# Side-chain replacements in a minibinder against 2-C-methyl-D-erythritol 2,4-cyclodiphosphate synthase

The target is bacterial 2-C-methyl-D-erythritol 2,4-cyclodiphosphate synthase.

Target sequence: MIRVGQGFDAHRFGEPGTPLILGGVQVPHERGLAAHSDGDVLMHAVTDGLLGAAGEGDLGTHFPDSDDAYKGIDSRILLRDALQRVRAGGWRVVNVDATLIAQAPRMNPHVGAMRDHLAADLEVAPSAVNVKATTTERMGFPGRGEGIAAMAVVLIARDGFFEH

Starting binder sequence: SRQEREDAETRRRMAELHAEIHEAFKTLAKFFTGDELEFLQIAYIKAKRIVQSDRPISDRTRAKLRAMEREARRILRRLRRANRAAQ

Co-folded model of the target and the binder:
Amino acid sequence: MIRVGQGFDAHRFGEPGTPLILGGVQVPHERGLAAHSDGDVLMHAVTDGLLGAAGEGDLGTHFPDSDDAYKGIDSRILLRDALQRVRAGGWRVVNVDATLIAQAPRMNPHVGAMRDHLAADLEVAPSAVNVKATTTERMGFPGRGEGIAAMAVVLIARDGFFEH
Amino acid sequence: SRQEREDAETRRRMAELHAEIHEAFKTLAKFFTGDELEFLQIAYIKAKRIVQSDRPISDRTRAKLRAMEREARRILRRLRRANRAAQ
């Protein structure tokens, strides 16, 4: 049995000097994203895709913004916990395809490290994870430089699905 | 059964730990070191997962939870001492 999930997340840029964390990488930029957590929109989209594939709801249900315990939390911690929940249900990750949507900064120098972090956190080979970036051609909130969005598609399978 | 009694006790202890960590984030946050912050966040999440689950708790998992609880409570005691010293 296989399942597919998808995630979408977007955050506005925060105050100058805030670090920009994407895919667990601090990307040089004048501002990071405003969030209750570390603002890692890529990790959030993948986490939502993973939970969605397993039928386990979404990030906000599991880690509500109303709880001070999650303030400033490293989003990789959230992804690793979500994976443990999904594995407890008898699933494993097959592959992930993810897209960062931003006018700036340039993402391509960093996508390799983002992929490696995701692969490690999801317990899959790096070849099972793809990270790509695009602009919106200066249209909408990404084009105006108001924030960054991310999308992810996650495929999971029952443990032993591909074995005889 | 013994398994059910042990699981209930473990879940009770995790619920208590979860509540204590929740309160610490409200009242003691200014005393956290970065390592303590991360440890307590992870402990908080793991405790909640145990409380929310019906799955049997293996002896190995129970041992890990006890070790986590011991360290979390050591940190909480340090934070409470730091708070008292600051008053």

All structures and binding effects described here are computed, and none has been measured.

## Trial 1: F32M, E38Q, I45V, R73N

The binder takes four replacements: F to M at position 32, E to Q at 38, I to V at 45 and R to N at 73. Its E38 rests on target I77 and its I45 on target F63, Y70 and D81, while the other two have no lasting target contact.

The set is favored by the calculation and becomes the parent, the design on which further replacements are made. Q38 only grazes target D74 and I77, and V45 keeps target F63 and D81. Removing a negative charge near target D74 may help, but no replacement can be credited individually.

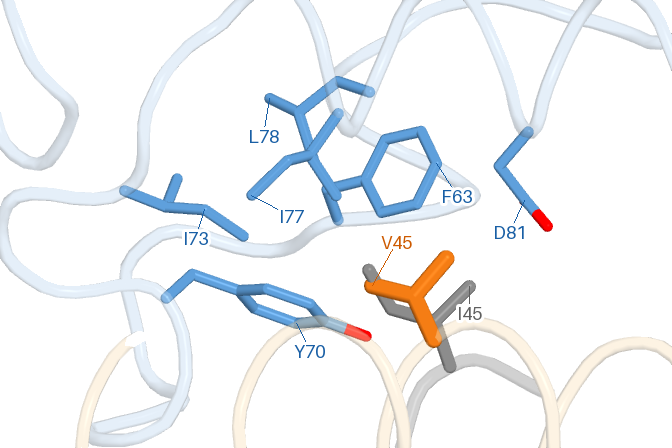
I to V at position 45, with the old side chain gray, the new one orange, and target residues including F63, Y70 and D81 blue. Here and below, any dashes link polar atoms that lie close in one sampled model; only those that persist from model to model count as bonds in the text.

## Trial 2: F25M, Q41F, K48E, Q52W

The replacements are F to M at position 25, Q to F at 41, K to E at 48 and Q to W at 52. In the parent, F25 lies against target D68 and A69. Q41 hydrogen-bonds to the target backbone at A69 and K71, K48 to the backbone of target H62, and Q52 to target R85.

The predicted effect is strongly negative. No reliable binding pose emerges, plausibly because several hydrogen-bonding groups are altered at once.

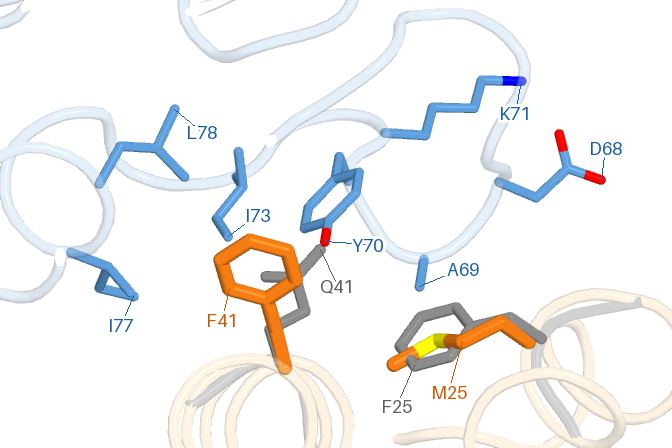
Q to F at position 41 and F to M at 25, overlaid on the parent's pose near target D68, A69 and K71.

## Trial 3: Q41M, R49K

This trial pairs Q to M at position 41 with R to K at 49. Besides its backbone bonds, Q41 touches target I73, while R49 forms a salt bridge with target D81 and leans on target Q84 and R85.

The pair is computed to be highly unfavorable, and the binder cannot be placed with confidence. Lysine keeps the charge, whereas methionine cannot reproduce the amide's hydrogen bonds. That casts suspicion on position 41, although arginine's shape may also matter.

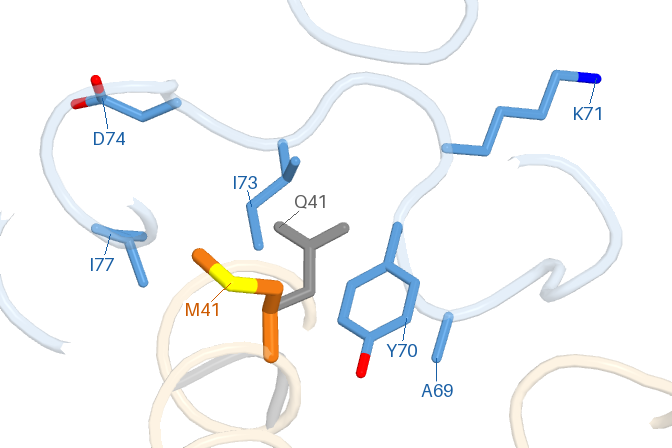
Q to M at position 41, overlaid on the parent's pose near target A69, K71 and I73.

## Trial 4: F25L, Y44F

Two aromatic residues change, F to L at position 25 and Y to F at 44. F25 covers target D68 and A69. Y44 sits against target D67, A69 and Y70 and hydrogen-bonds to that aspartate.

The variant is disfavored by the calculation. L25 loses target D68, F44 loses target D67, and V45 leaves target F63, although binder H22 now meets target D67. The missing hydroxyl and the smaller side chain at 25 are both likely costs.

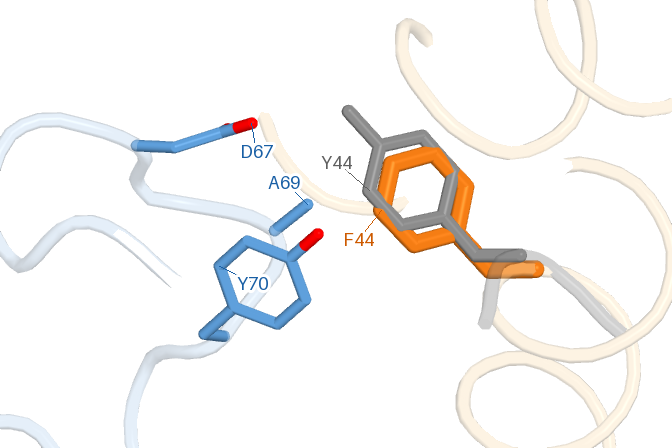
Y to F at position 44, with target D67, A69 and Y70.

## Trial 5: E20A, K48R

E to A at position 20 accompanies K to R at 48. E20 has no regular partner on the target, and K48 bonds to the backbone of target H62.

The predicted effect is about neutral, so the parent stays. R48 keeps the backbone bond and adds a hydrogen bond to target Y70 and a salt bridge with target D81. It also approaches the positive target R85, and repulsion there may offset these gains.

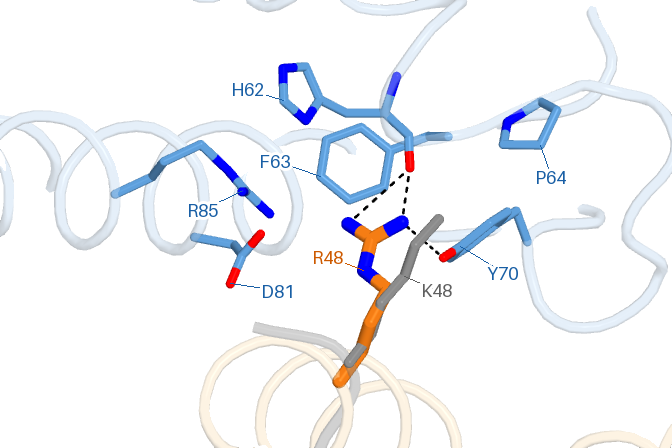
K to R at position 48, with target H62, Y70, D81 and R85.

## Trial 6: K48R, R49N

K to R at position 48 now comes with R to N at 49. The parent's K48 bonds to the target H62 backbone, and its R49 pairs with target D81.

The calculation finds little difference, and the parent is retained. N49 makes only a hydrogen bond to target D81, but R48 forms a salt bridge with it, again close to target R85. R48 also touches target F63, which V45 releases. Arginine at 48 may therefore compensate for the one removed at 49.

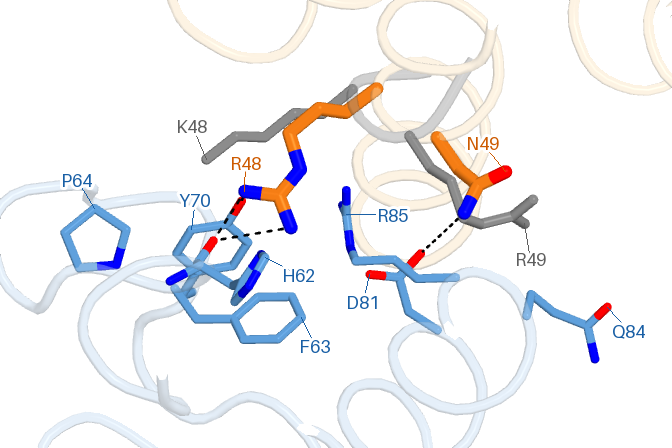
K to R at position 48 and R to N at 49, with target H62, F63, D81 and R85.

## Trial 7: K48T, R49H

K to T at position 48 and R to H at 49 alter the same two partners of target H62 and D81.

The predicted effect is negative. T48 loses the backbone bond and merely brushes target Y70 and R85. H49 stays against target Q84 and R85 and hydrogen-bonds to target D81. Neither position now supplies a salt bridge, which probably adds to the cost of shortening residue 48.

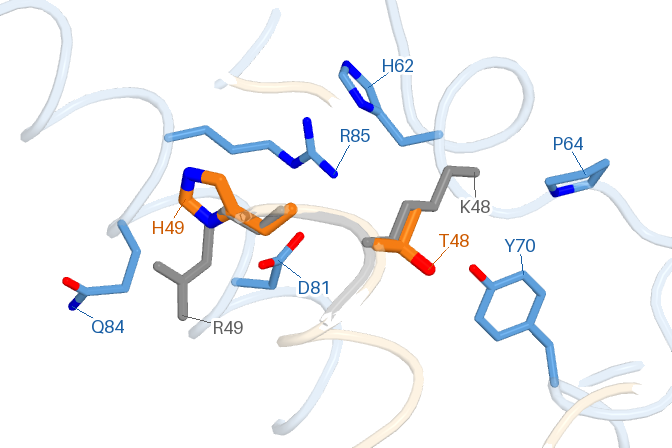
R to H at position 49 and K to T at 48, with target H62, D81, Q84 and R85.

## Trial 8: H22K, V45I

H to K at position 22 is combined with V to I at 45, a return to the starting residue. H22 skims target D67, and V45 contacts target F63 and D81.

The pair is computed to be roughly neutral and is not carried forward. K22 forms a salt bridge with target D67, I45 regains target Y70, and Q38 settles on target I77. The contacts do not explain why these additions bring no benefit.

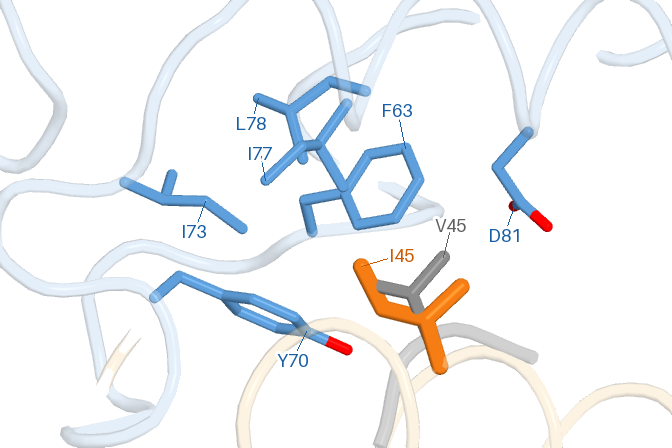
V to I at position 45, with target F63, Y70 and D81.

## Trial 9: I42S, R49D

The replacements are I to S at position 42 and R to D at 49. I42 rests on target I77, and R49 pairs with target D81.

The calculation strongly disfavors the variant and yields no dependable pose. Serine presumably gives up a hydrophobic contact, while aspartate would face a like charge at target D81.

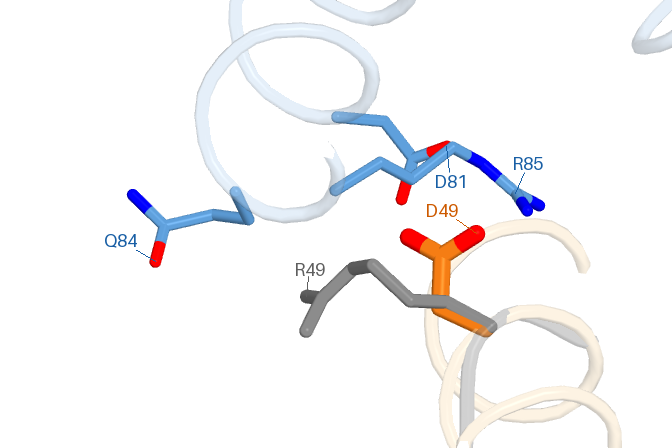
R to D at position 49, overlaid on the parent's pose near target D81, Q84 and R85.

## Trial 10: Y44A, V45N

Y to A at position 44 joins V to N at 45. Y44 spans target D67, A69 and Y70, and its neighbor V45 meets target F63 and D81.

The predicted effect is large and negative, with the binder's placement left uncertain. Removing the ring and putting a polar amide beside target F63 probably dismantles the packing in the middle of the interface.

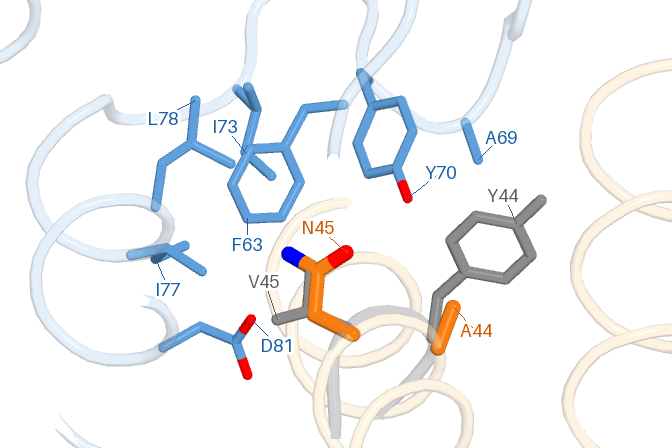
V to N at position 45 and Y to A at 44, overlaid on the parent's pose near target F63, A69 and Y70.

## Trial 11: I42F, Y44F

This trial makes I to F at position 42 and Y to F at 44. I42 contacts target I77, and the Y44 hydroxyl bonds to target D67.

The combination is computed to be very unfavorable. F42 hardly reaches target I77, and F44 loses target D67. Elsewhere, V45 trades target F63 for I77, and contacts with target D68 and R85 disappear. Such scattered changes suggest that the bulky ring at 42 shifts the binder, compounding the loss of the hydroxyl.

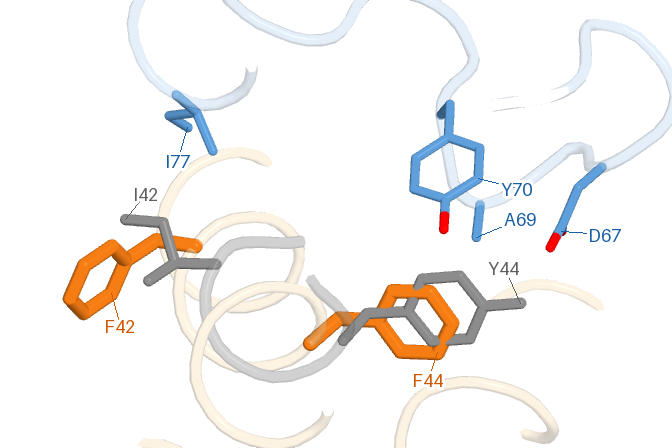
Y to F at position 44 and I to F at 42, with target D67, A69, Y70 and I77.

## Trial 12: L37K, K46T

L to K at position 37 and K to T at 46 both fall in the binder's second helix. Neither old residue touches the target consistently.

The predicted effect is positive, and this variant becomes the parent. K37 hydrogen-bonds to the backbone of target K71, and T46 lightly touches target D81. The added bond, beside those made by Q41, is a plausible cause, though the two replacements are not tested separately.

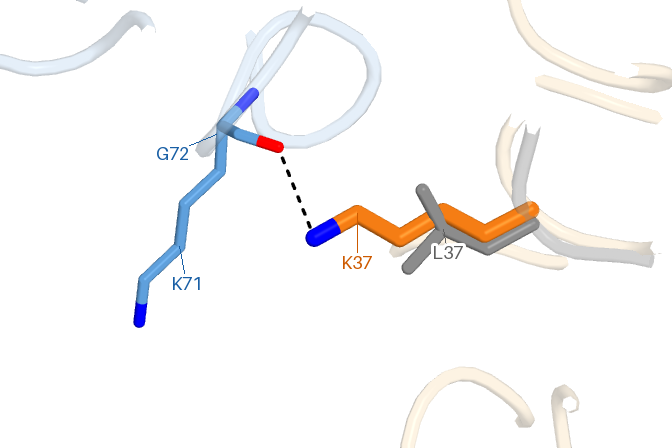
L to K at position 37, with target K71 and G72.

## Trial 13: Y44L, R49Y, Q52M, R55E

The new parent receives Y to L at position 44, R to Y at 49, Q to M at 52 and R to E at 55. The first three old residues bond to target D67, D81 and R85, respectively. R55, in a loop, lies on target A88 and hydrogen-bonds to its backbone.

The set is heavily disfavored by the calculation. L44 and Y49 preserve some packing, but M52 disengages and E55 scarcely meets target A88. Every replaced position loses its polar bond, suggesting that packing alone is insufficient here.

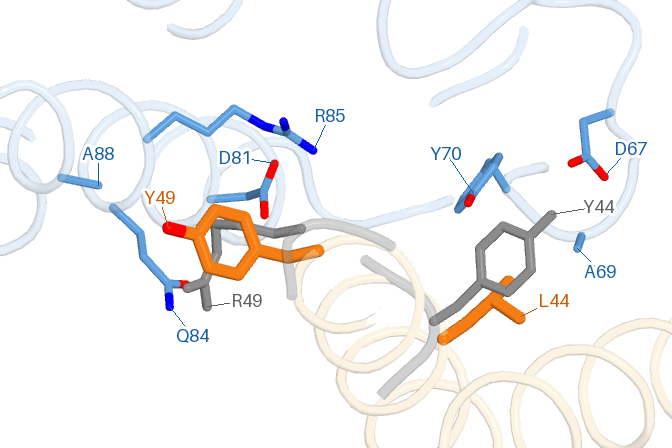
R to Y at position 49 and Y to L at 44, with target D67, Y70, D81 and R85.

## Trial 14: Q41M, R55K

Q to M at position 41 is paired with R to K at 55. Both old residues bond to the target backbone, Q41 at target A69 and K71 and R55 at target A88.

The predicted effect is sharply negative, and no trustworthy pose is found. As in trial 3, methionine at 41 accompanies a replacement that conserves charge. The repetition points to the lost amide without isolating it.

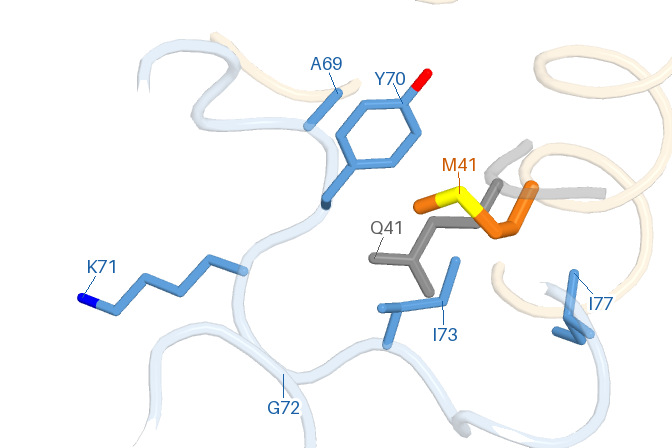
Q to M at position 41, with target A69, K71 and I73.

## Trial 15: R49V, R55V

Two arginines change, R to V at position 49 and R to V at 55. R49 engages target D81, Q84 and R85, and R55 engages target A88.

The pair is computed to be strongly unfavorable. V49 retains only target R85, and V55 just grazes target A88. Binder K48 now lies near the like charge of target R85, and V45 loses target F63. Valine appears too short and nonpolar to stand in for these arginines.

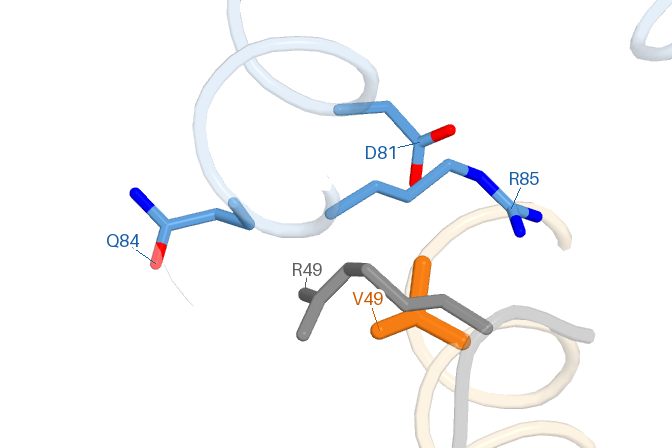
R to V at position 49, with target D81, Q84 and R85.

## Trial 16: Q38D, Y44K, V45F, R49S

The replacements are Q to D at position 38, Y to K at 44, V to F at 45 and R to S at 49. Q38 brushes target D74 and I77, Y44 bonds to target D67, V45 meets target F63, and R49 pairs with target D81.

The variant is disfavored by a wide margin in the calculation, and its pose is unresolved. Lost bonds, added bulk at 45 and a negative charge near target D74 could all contribute.

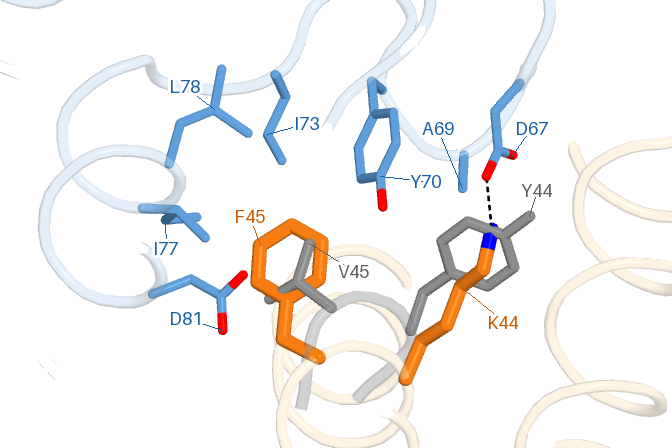
V to F at position 45 and Y to K at 44, with target D67, Y70, I77 and D81.

## Trial 17: Y44M, V45F

Y to M at position 44 comes with V to F at 45. Y44 contacts target D67, A69 and Y70, and V45 contacts target F63 and D81.

The predicted effect is strongly negative, even though F45 spreads over target F63, Y70, I73, I77 and L78. M44 loses target D67, F25 loses target D68, and Q41 loses its bond to target K71. The larger ring may displace the binder from this stretch, with the extra hydrophobic contact failing to repay the lost bonds.

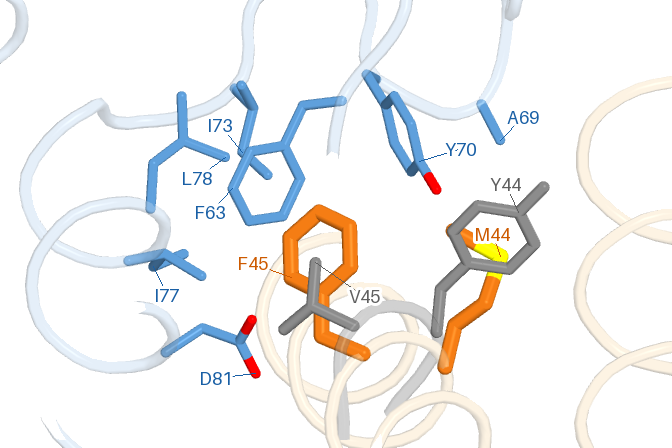
V to F at position 45 and Y to M at 44, with target F63, Y70, I73, I77 and L78.

## Trial 18: F25I, Q38I, T46K, R49H

This trial combines F to I at position 25, Q to I at 38, T to K at 46 and R to H at 49. F25 covers target D68 and A69, Q38 and T46 make only glancing contacts, and R49 pairs with target D81.

The set is computed to be highly unfavorable. I25 loses target D68, I38 only skims target I77, K46 finds no stable partner, and H49 reduces the salt bridge to a hydrogen bond. The losses at 25 and 49 echo trials 4 and 7 and may add together.

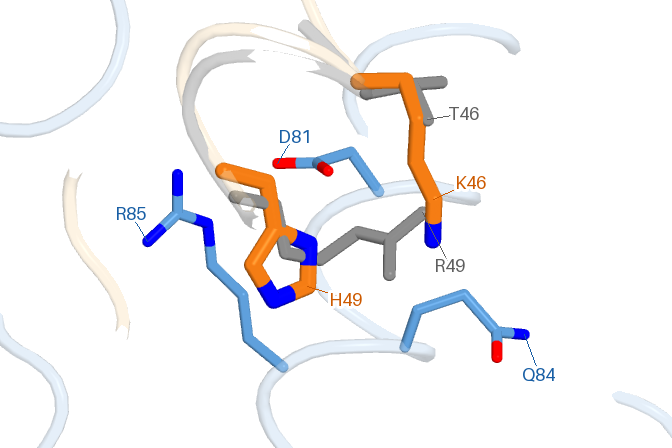
R to H at position 49 and T to K at 46, with target D81, Q84 and R85.

## The final design

The best design is the product of trial 12, and the calculation strongly favors it over the start. It carries M32, Q38, V45 and N73 from trial 1, plus K37 and T46, and its interface is predicted with confidence.

Final binder sequence: SRQEREDAETRRRMAELHAEIHEAFKTLAKFMTGDEKQFLQIAYVTAKRIVQSDRPISDRTRAKLRAMEREANRILRRLRRANRAAQ

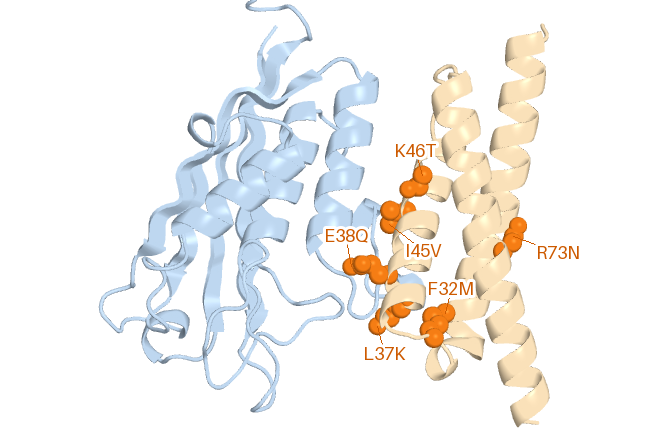
The final complex, with the target pale blue, the binder pale orange, and side chains that differ from the start as orange spheres.

## What the target wants from a binder

The predictions favor a binder whose second helix combines modest hydrophobic packing with well-placed polar bonds, although each preference is inferred from replacements made in groups. They favor a glutamine amide at 41 for the backbone of target A69 and K71, tyrosine with its hydroxyl at 44 for target D67, and arginine at 49 for target D81. Arginine at 48 may serve as an alternative salt bridge. Branched aliphatic residues suit the packing positions: isoleucine at 42 against target I77, and valine or isoleucine at 45 against target F63.

Around this center, the favored design sets the F25 ring on target D68 and A69, and hydrogen-bonds H22 to target D67 and Q52 to target R85. Its long, basic K37, K48 and R55 reach the target backbone at K71, H62 and A88, respectively.

The predictions argue against nonpolar residues at 41, losing the hydroxyl at 44, large rings or small polar residues at 42 and 45, aliphatic residues at 25, and leaving target D81 without a positive partner. They favor preserving the existing hydrogen bonds and salt bridge over simply adding contact.